# Designing a minibinder against a Pseudomonas syringae group toxin

This site on a toxin from the Pseudomonas syringae group mixes aromatic and aliphatic side chains with acidic and neutral polar ones, spread over helices and a neighbouring strand. Covering nonpolar surface is generally favourable, but taking water away from a polar group has a cost unless something replaces its hydrogen bonds. A binder has to balance the two.

Target sequence: MAEYRLAPAAERDLEAIWVYTFHEWGSTQANRYIDSITKVFTELAHSPKTAQTCDHIRAGYRRRSVGRHMIYFRVMPYGIAITRILHERMDAQSYI

Starting minibinder, 63 residues: QDLAKLGGNFKTKEEARKIFPENRKKLTKILDEAVKKGDKKLLKEALRYFLKLHKNYQQIMAQ

Predicted complex (target, then binder):
Amino acid sequence: MAEYRLAPAAERDLEAIWVYTFHEWGSTQANRYIDSITKVFTELAHSPKTAQTCDHIRAGYRRRSVGRHMIYFRVMPYGIAITRILHERMDAQSYI
Amino acid sequence: QDLAKLGGNFKTKEEARKIFPENRKKLTKILDEAVKKGDKKLLKEALRYFLKLHKNYQQIMAQ
């Protein structure tokens, strides 16, 4: 069974995303946005090669956009490791 | 209340369909209160189990 696991930094990224979205649009929209992100985690765990490689940022990493964010992850024996979830305007090399 | 129980541990798809919306609603209320109170520790824990609930639901429903 392919699974995803969140690195500690990715957990903090999701917390920040939820809080920001809550303050802008309320808990219903924050939950919907987190739902959309976690659905992509599940999709990527099953089909990780559908995501773009981004070796120029960090060798062995792949990325996938969702909403206004980019999911960065690595393929692992158990599935995938979600390493960061960064806003599309952030410079990934500075944060990964 | 024990937040860990809200993370779900479903044995069947039928159980998951029944319990998931109830637990999601409870966790959403706790998240909302944690932000309003400025309780960062509660927010972090509630979000942890909110994410776990979704992962457990997705796993059982994929079987």
């Amino acid at each position: 069974m392919a699974e995803y696991r969140l690195a500690p930094a990715a957990e903090r990224d999701l917390e920040a995303i939820w809080v920001y979205t809550f303050h802008e649009w309320g808990s219903t929209q924050a939950n919907r946005y987190i739902d959309s992100i976690t659905k992509v985690f599940t999709e990527l765990a099953h089909s990780p090669k559908t995501a773009q490689t981004c070796d120029h940022i960090r060798a062995g990493y792949r990325r996938r956009s969702v909403g206004r964010h980019m999911i960065y992850f690595r393929v692992m024996p158990y599935g995938i490791a979600i390493t960061r979830i960064l806003h599309e305007r952030m410079d990934a090399q500075s944060y990964i | 209340q024990d937040l860990a129980k809200l993370g779900g541990n479903f044995k069947t798809k039928e159980e998951a369909r029944k319990i998931f919306p109830e637990n999601r609603k409870k966790l959403t209320k706790i998240l909302d209160e944690a932000v309003k109170k400025g309780d960062k520790k509660l927010l972090k824990e509630a979000l942890r189990y909110f994410l776990k609930l979704h992962k457990n639901y997705q796993q059982i429903m994929a079987q």

The binder meets the toxin with its second and third helices. Helix 2 lies against target W18, F22, N31 and D35, while helix 3 runs from target V19 past L14 to the strand carrying E3 and Y4. Each variant is made from the best design so far, called the template, and compared with it. All structures and outcomes here are computed predictions about the interface, not measurements.

Variant 1. Q59Y leaves predicted affinity about the same. Near the end of helix 3, the binder's glutamine only grazes target M1 and E3, whereas tyrosine rests against M1. Contact with the very end of the target chain may be worth little, and the template keeps Q59.

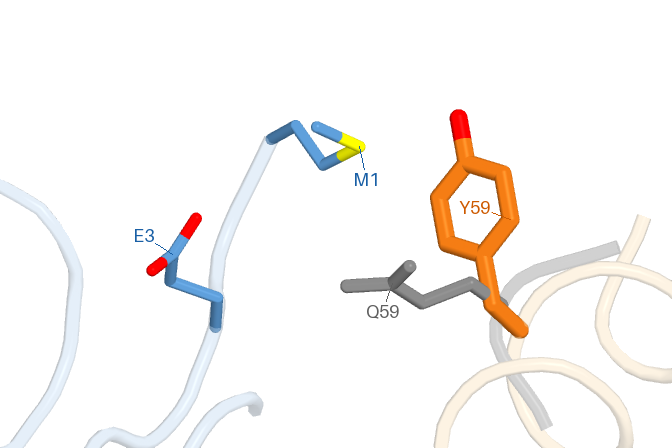
Q59Y is shown with target M1 and E3, with the old side chain in gray, the new one in orange and target residues in blue. Only one of the repeated predictions is pictured each time, with dashes for its possible hydrogen bonds; the text counts only contacts that most of the models share.

Variant 2. L51Q is expected to reduce affinity. The leucine, in helix 3, sits against target L14, and the glutamine variant cannot be placed reliably on the target. A polar amide is probably a poor partner for this hydrocarbon surface, so L51 stays.

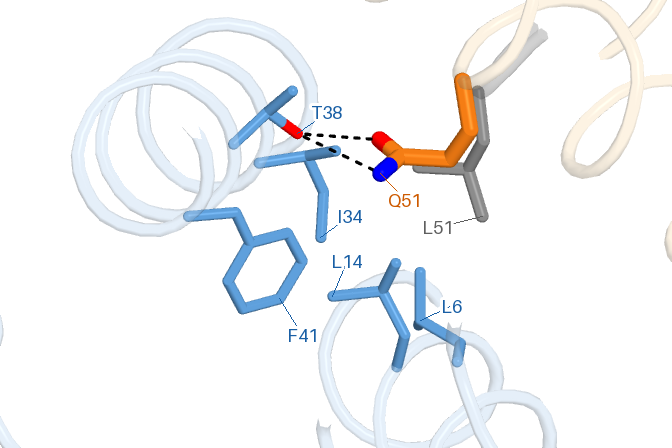
L51Q is shown among target L6, L14, I34, T38 and F41.

Variant 3. K55H+Q58N is predicted to bind more tightly. In helix 3, histidine gives up the lysine's salt bridge to target E3 but still lies against target Y4 and hydrogen-bonds to its backbone. The shorter amide at binder position 58 trades a hydrogen bond with target T42 for packing and hydrogen bonding with Y4. Elsewhere, binder K44 gains a salt bridge to target E15, binder Q59 meets target E3, and binder D32 leaves target F22 to hydrogen-bond with S27. A closer fit around Y4 may explain the gain, though this comparison cannot divide the credit. Both substitutions enter the template.

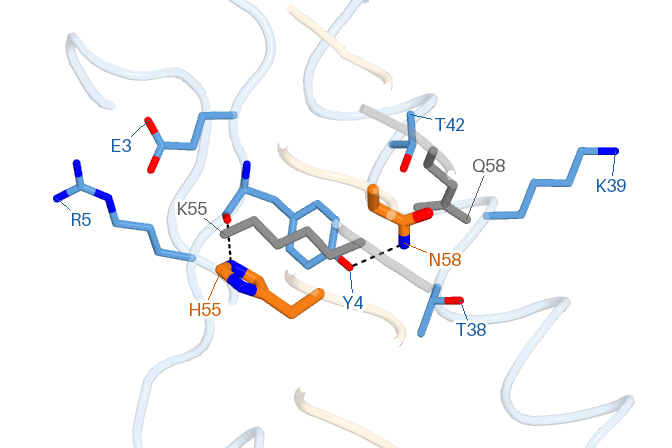
K55H+Q58N is shown with target E3, Y4, R5, T38, K39 and T42.

Variant 4. With L43D, predicted affinity is far lower. The template's leucine, early in helix 3, touches target W18, while the aspartate variant yields no dependable bound structure. The likely cost is stripping water from a carboxylate beside a nonpolar surface. The template is unchanged.

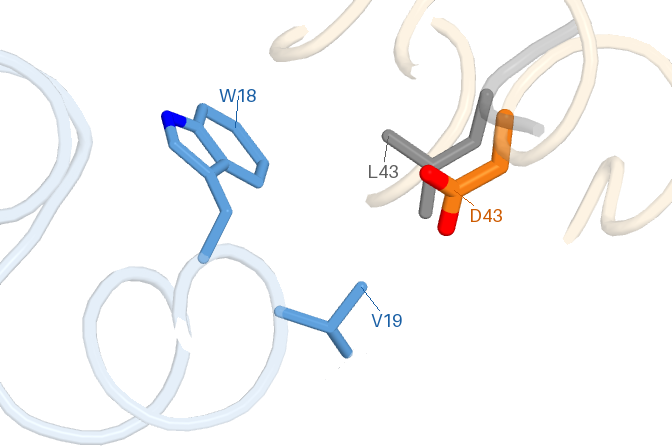
L43D is shown beside target W18 and V19.

Variant 5. T28H+N58T is a poorer predicted binder. In helix 2, T28 hydrogen-bonds to target N31; histidine instead leans on N31 and bonds to target D35. Binder T58 contacts target T42 in place of Y4. The whole binder shifts, gaining contact with target F22 and H23 but losing the salt bridges from its own R24 and K44, as well as the contact between its L47 and target W18. Neither substitution can be blamed separately, and neither is kept.

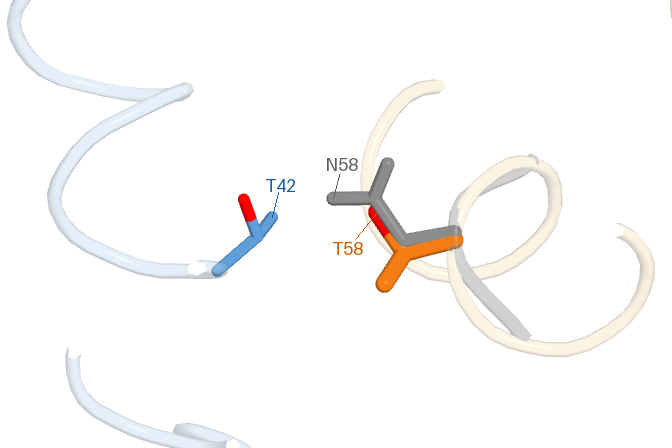
N58T is shown near target T42, with the old binder laid onto the new pose.

Variant 6. The modelled interaction gets much weaker with L31A+L51E. Binder L31, in helix 2, covers target W18, and binder L51 covers target L14. No reliable arrangement emerges for the variant. Trimming one leucine and replacing the other with a charge plausibly undermines nonpolar packing from both helices, although their shares are unknown. Both leucines remain.

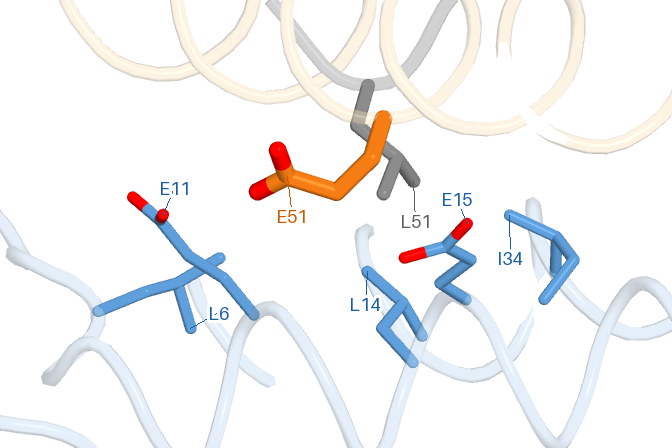
L51E is shown with target L6, E11, L14, E15 and I34.

Variant 7. L43Y is predicted to bind far more weakly. Leucine contacts target W18, but with tyrosine the binder's placement is too uncertain to assign contacts. Although aromatic rings often pair well with tryptophan, this position may not accommodate the ring's shape or its hydroxyl. The template retains L43.

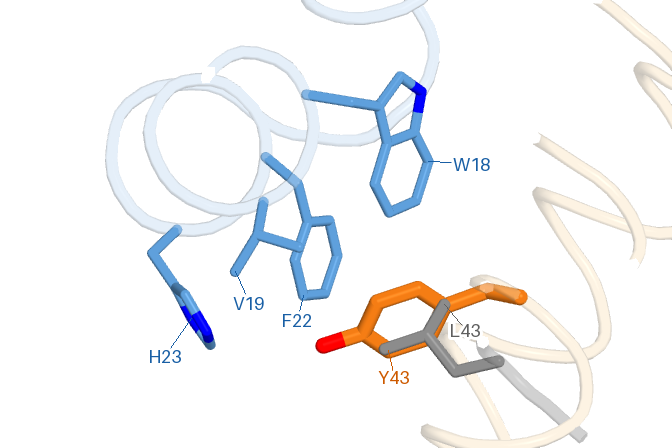
L43Y is shown with target W18, V19, F22 and H23.

Variant 8. L47I makes no appreciable difference to predicted affinity. In helix 3, isoleucine preserves the leucine's contact with target W18 and also reaches target E15. The two isomers seem to serve about equally well here, and the substitution is not carried forward.

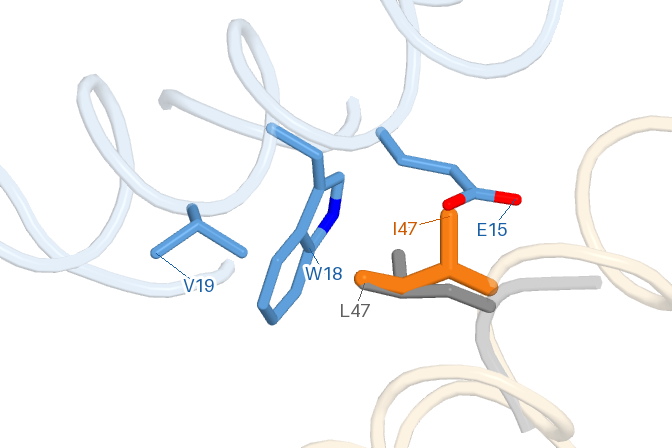
L47I is shown next to target E15, W18 and V19.

Variant 9. Predicted affinity is lower with L43W. Tryptophan settles on target V19 instead of W18, and binder K44 loses its salt bridge to target E15. The penalty is smaller than for aspartate or tyrosine, so size alone does not explain the series. Position 43 appears to prefer both nonpolar character and a leucine-like shape, and it stays as it is.

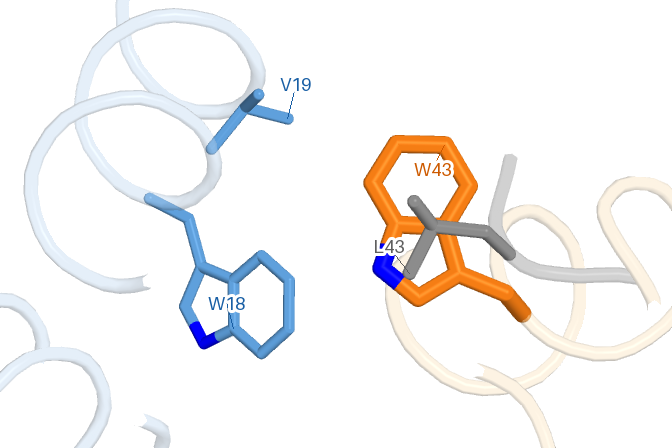
L43W is shown with target W18 and V19.

Variant 10. H55S weakens the modelled interaction. Serine still touches target Y4 but lacks the histidine's hydrogen bond to its backbone, and binder Q59 loses contact with target E3. Serine is probably too short to span the gap to the strand backbone. H55 is retained.

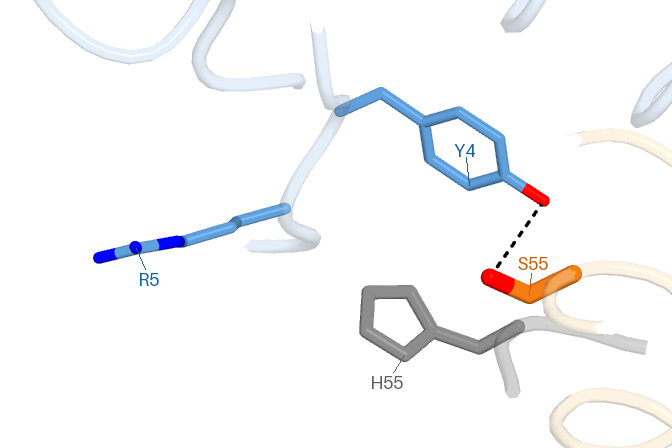
H55S is shown beside target Y4 and R5.

Variant 11. R24S is expected to enhance affinity. The arginine, in helix 2, forms a salt bridge with target D35, whereas serine has no persistent contact with the target. Meanwhile binder H54, in helix 3, comes to rest against target D35 and T38. An exposed salt bridge can cost as much in lost hydration and mobility as it returns, and removing this one may let H54 sit closer. The variant becomes the template.

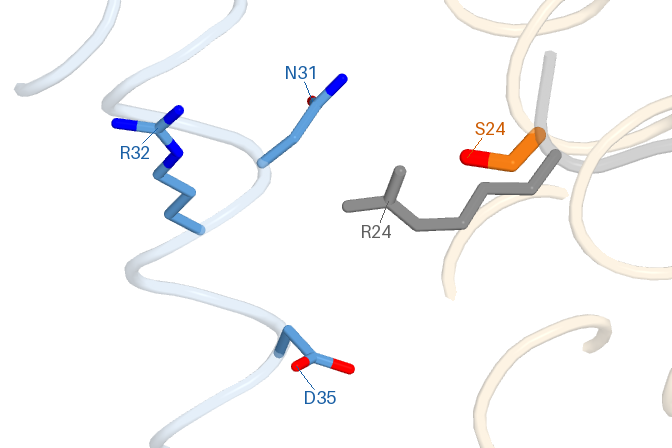
R24S is shown with target N31, R32 and D35.

Variant 12. D32P+F50I is a much poorer predicted binder. In helix 2, proline replaces a hydrogen bond to target S27 with packing against W18, F22 and S27. In helix 3, isoleucine fails to maintain the phenylalanine's contacts with target N31 and I34. Some packing is gained elsewhere, but binder T28 loses its hydrogen bond, binder K44 its salt bridge and binder L47 its contact with target W18. Proline may distort the helix and isoleucine may leave a gap; either could contribute. The pair is set aside.

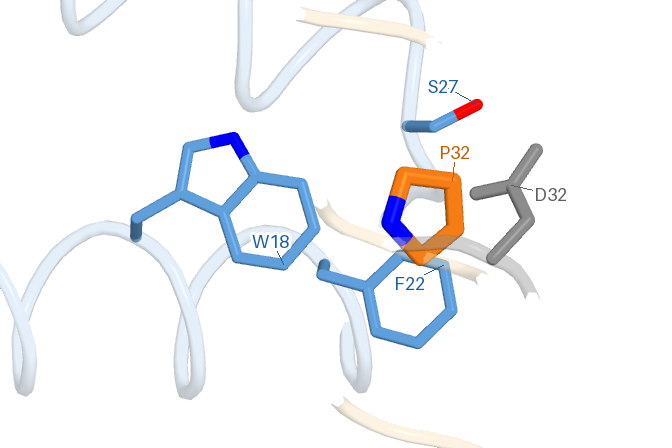
D32P is shown with target W18, F22 and S27.

Variant 13. H55K lowers predicted affinity. Restoring the starting lysine preserves packing against target Y4 but loses the backbone hydrogen bond, and the original salt bridge to target E3 does not return. Binder Q59 also slips away from E3. Together with the serine result, this suggests that histidine has a useful geometry for the strand in this template, which keeps it.

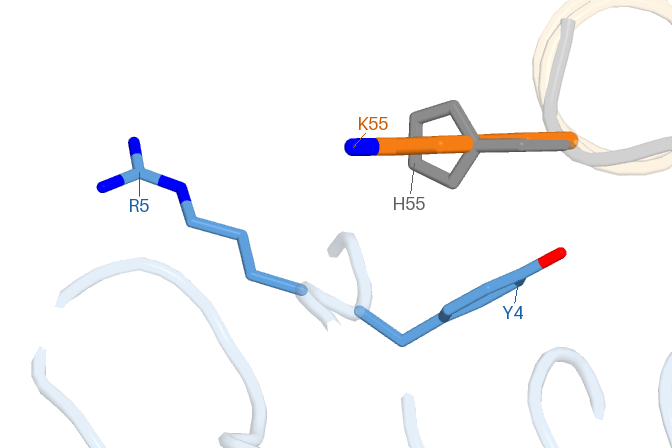
H55K is shown next to target Y4 and R5.

Variant 14. K44R is predicted to bind about as tightly as the template. Either side chain reaches from helix 3 to form a salt bridge with target E15, so the form of the positive charge seems to matter little. K44 stays.

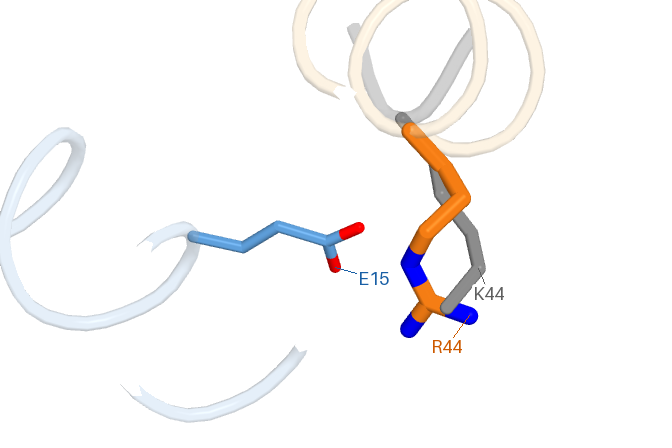
K44R is shown with target E15.

Variant 15. V35L+Q59L is expected to reduce affinity. At binder position 35, in helix 2, leucine touches target W18 and F22 just as valine does. Binder L59 only brushes target E3, where glutamine makes fuller contact, and binder K44 adds packing against target E15. These modest changes do not clearly explain the loss. Neither substitution is adopted.

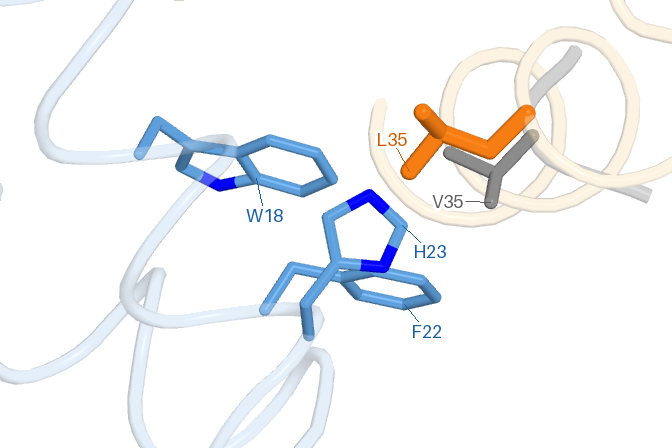
V35L is shown with target W18, F22 and H23.

Variant 16. Predicted affinity falls sharply with L43P+Q59H. In this template, binder L43 only skims target W18 and V19, and proline makes no lasting contact. Binder H59 meets target M1 instead of E3. Binder K44 gains packing on target E15, while binder N58 loses the hydrogen bond it now makes to target T38. Proline lacks the backbone NH that helices use, so disruption of helix 3 is a plausible cause, though it is not tested alone. The template stands.

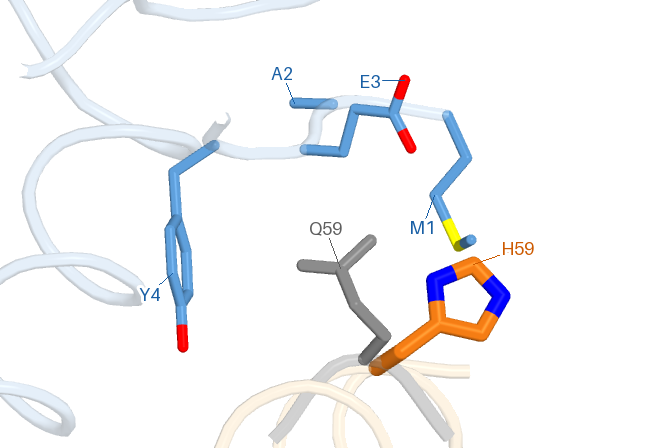
Q59H is shown with target M1, A2, E3 and Y4.

Variant 17. The modelled interaction gets much stronger with L47F. Leucine here contacts target E15 and W18, and phenylalanine extends that contact to L14. Binder L43 gains packing against target E15 and V19, and binder L51 against target E11, although binder V35 leaves target W18 and the K44 salt bridge disappears. Helix 3 may be better seated overall, but the contacts do not establish which change matters most. L47F joins the template.

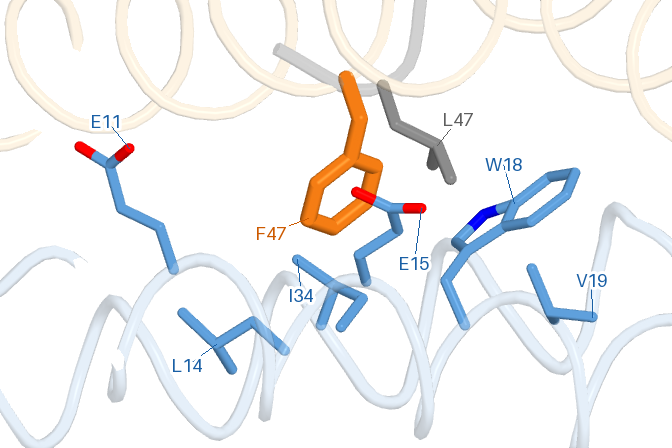
L47F is shown among target E11, L14, E15, W18, V19 and I34.

Variant 18. F47R+N58I is predicted to bind far more weakly. In the template, F47 lies against target L14, E15 and W18, and N58 hydrogen-bonds to target T38, including its backbone. The variant has no trustworthy bound arrangement. Arginine brings charge to a largely nonpolar patch, and the isoleucine side chain cannot hydrogen-bond, so either or both may be responsible. Neither is carried forward.

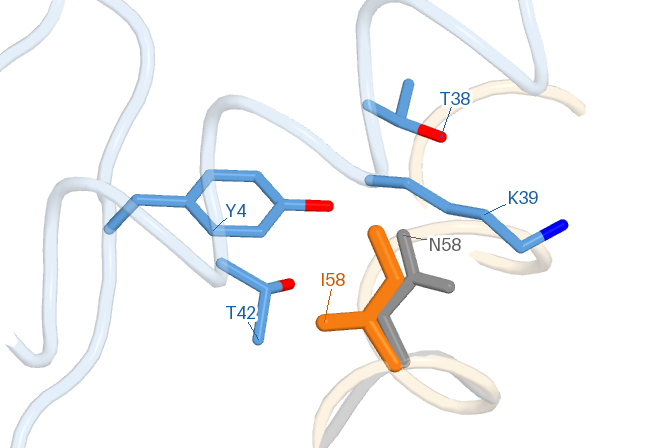
N58I is shown with target Y4, T38, K39 and T42, with the variant laid onto the earlier design's pose.

Variant 19. F47T leaves predicted affinity essentially unchanged. Threonine touches only target E15, giving up the ring's contacts with target L14 and W18. The contacts do not explain why so small a residue does as well, and the result cautions against attributing the L47F gain to aromatic bulk alone. The template keeps F47.

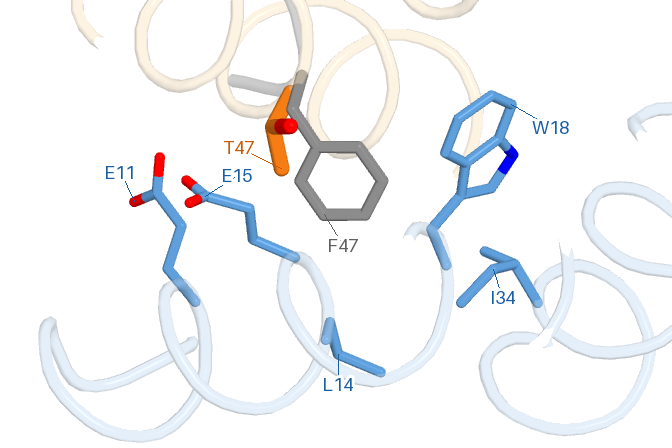
F47T is shown with target E11, L14, E15, W18 and I34.

The best design overall is variant 17, which carries R24S+L47F+K55H+Q58N. Its predicted affinity is far higher than that of the starting design, and its interface is modelled with confidence.

Final sequence: QDLAKLGGNFKTKEEARKIFPENSKKLTKILDEAVKKGDKKLLKEAFRYFLKLHHNYNQIMAQ

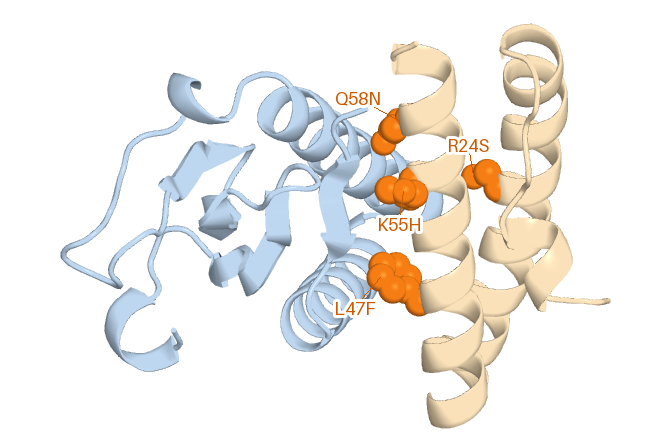
The whole final complex is shown with the target in pale blue, the binder in pale orange and the side chains that differ from the start as orange spheres.

For this target, the predictions favour a nonpolar centre over the helical surface. Binder L31 and V35 cover target W18 and F22, binder L43 meets target E15 and V19, binder F50 rests on target I34, and binder L51 lies against target E11 and L14. Single substitutions support leucine at positions 43 and 51, whereas the evidence for L31, V35 and F50 comes only from paired changes. At binder position 47, phenylalanine is strongly preferred to leucine, yet threonine does about as well, so a ring appears optional.

Around that centre, the predictions favour polar side chains of suitable reach. Binder H55 against target Y4 is preferred to serine or lysine, while binder N58 and T28 hydrogen-bond to target T38 and N31, respectively. Serine is preferred to arginine at binder position 24, with binder H54 lying against target D35 and T38. Pairing the target's acids with positive charges seems unnecessary, since the final modelled interface has no salt bridge.

The predictions disfavour aspartate or large aromatics at binder position 43 and polar replacements at 51. Paired substitutions also warn, less directly, against proline in either contacting helix, arginine at 47 and removing the amide at 58.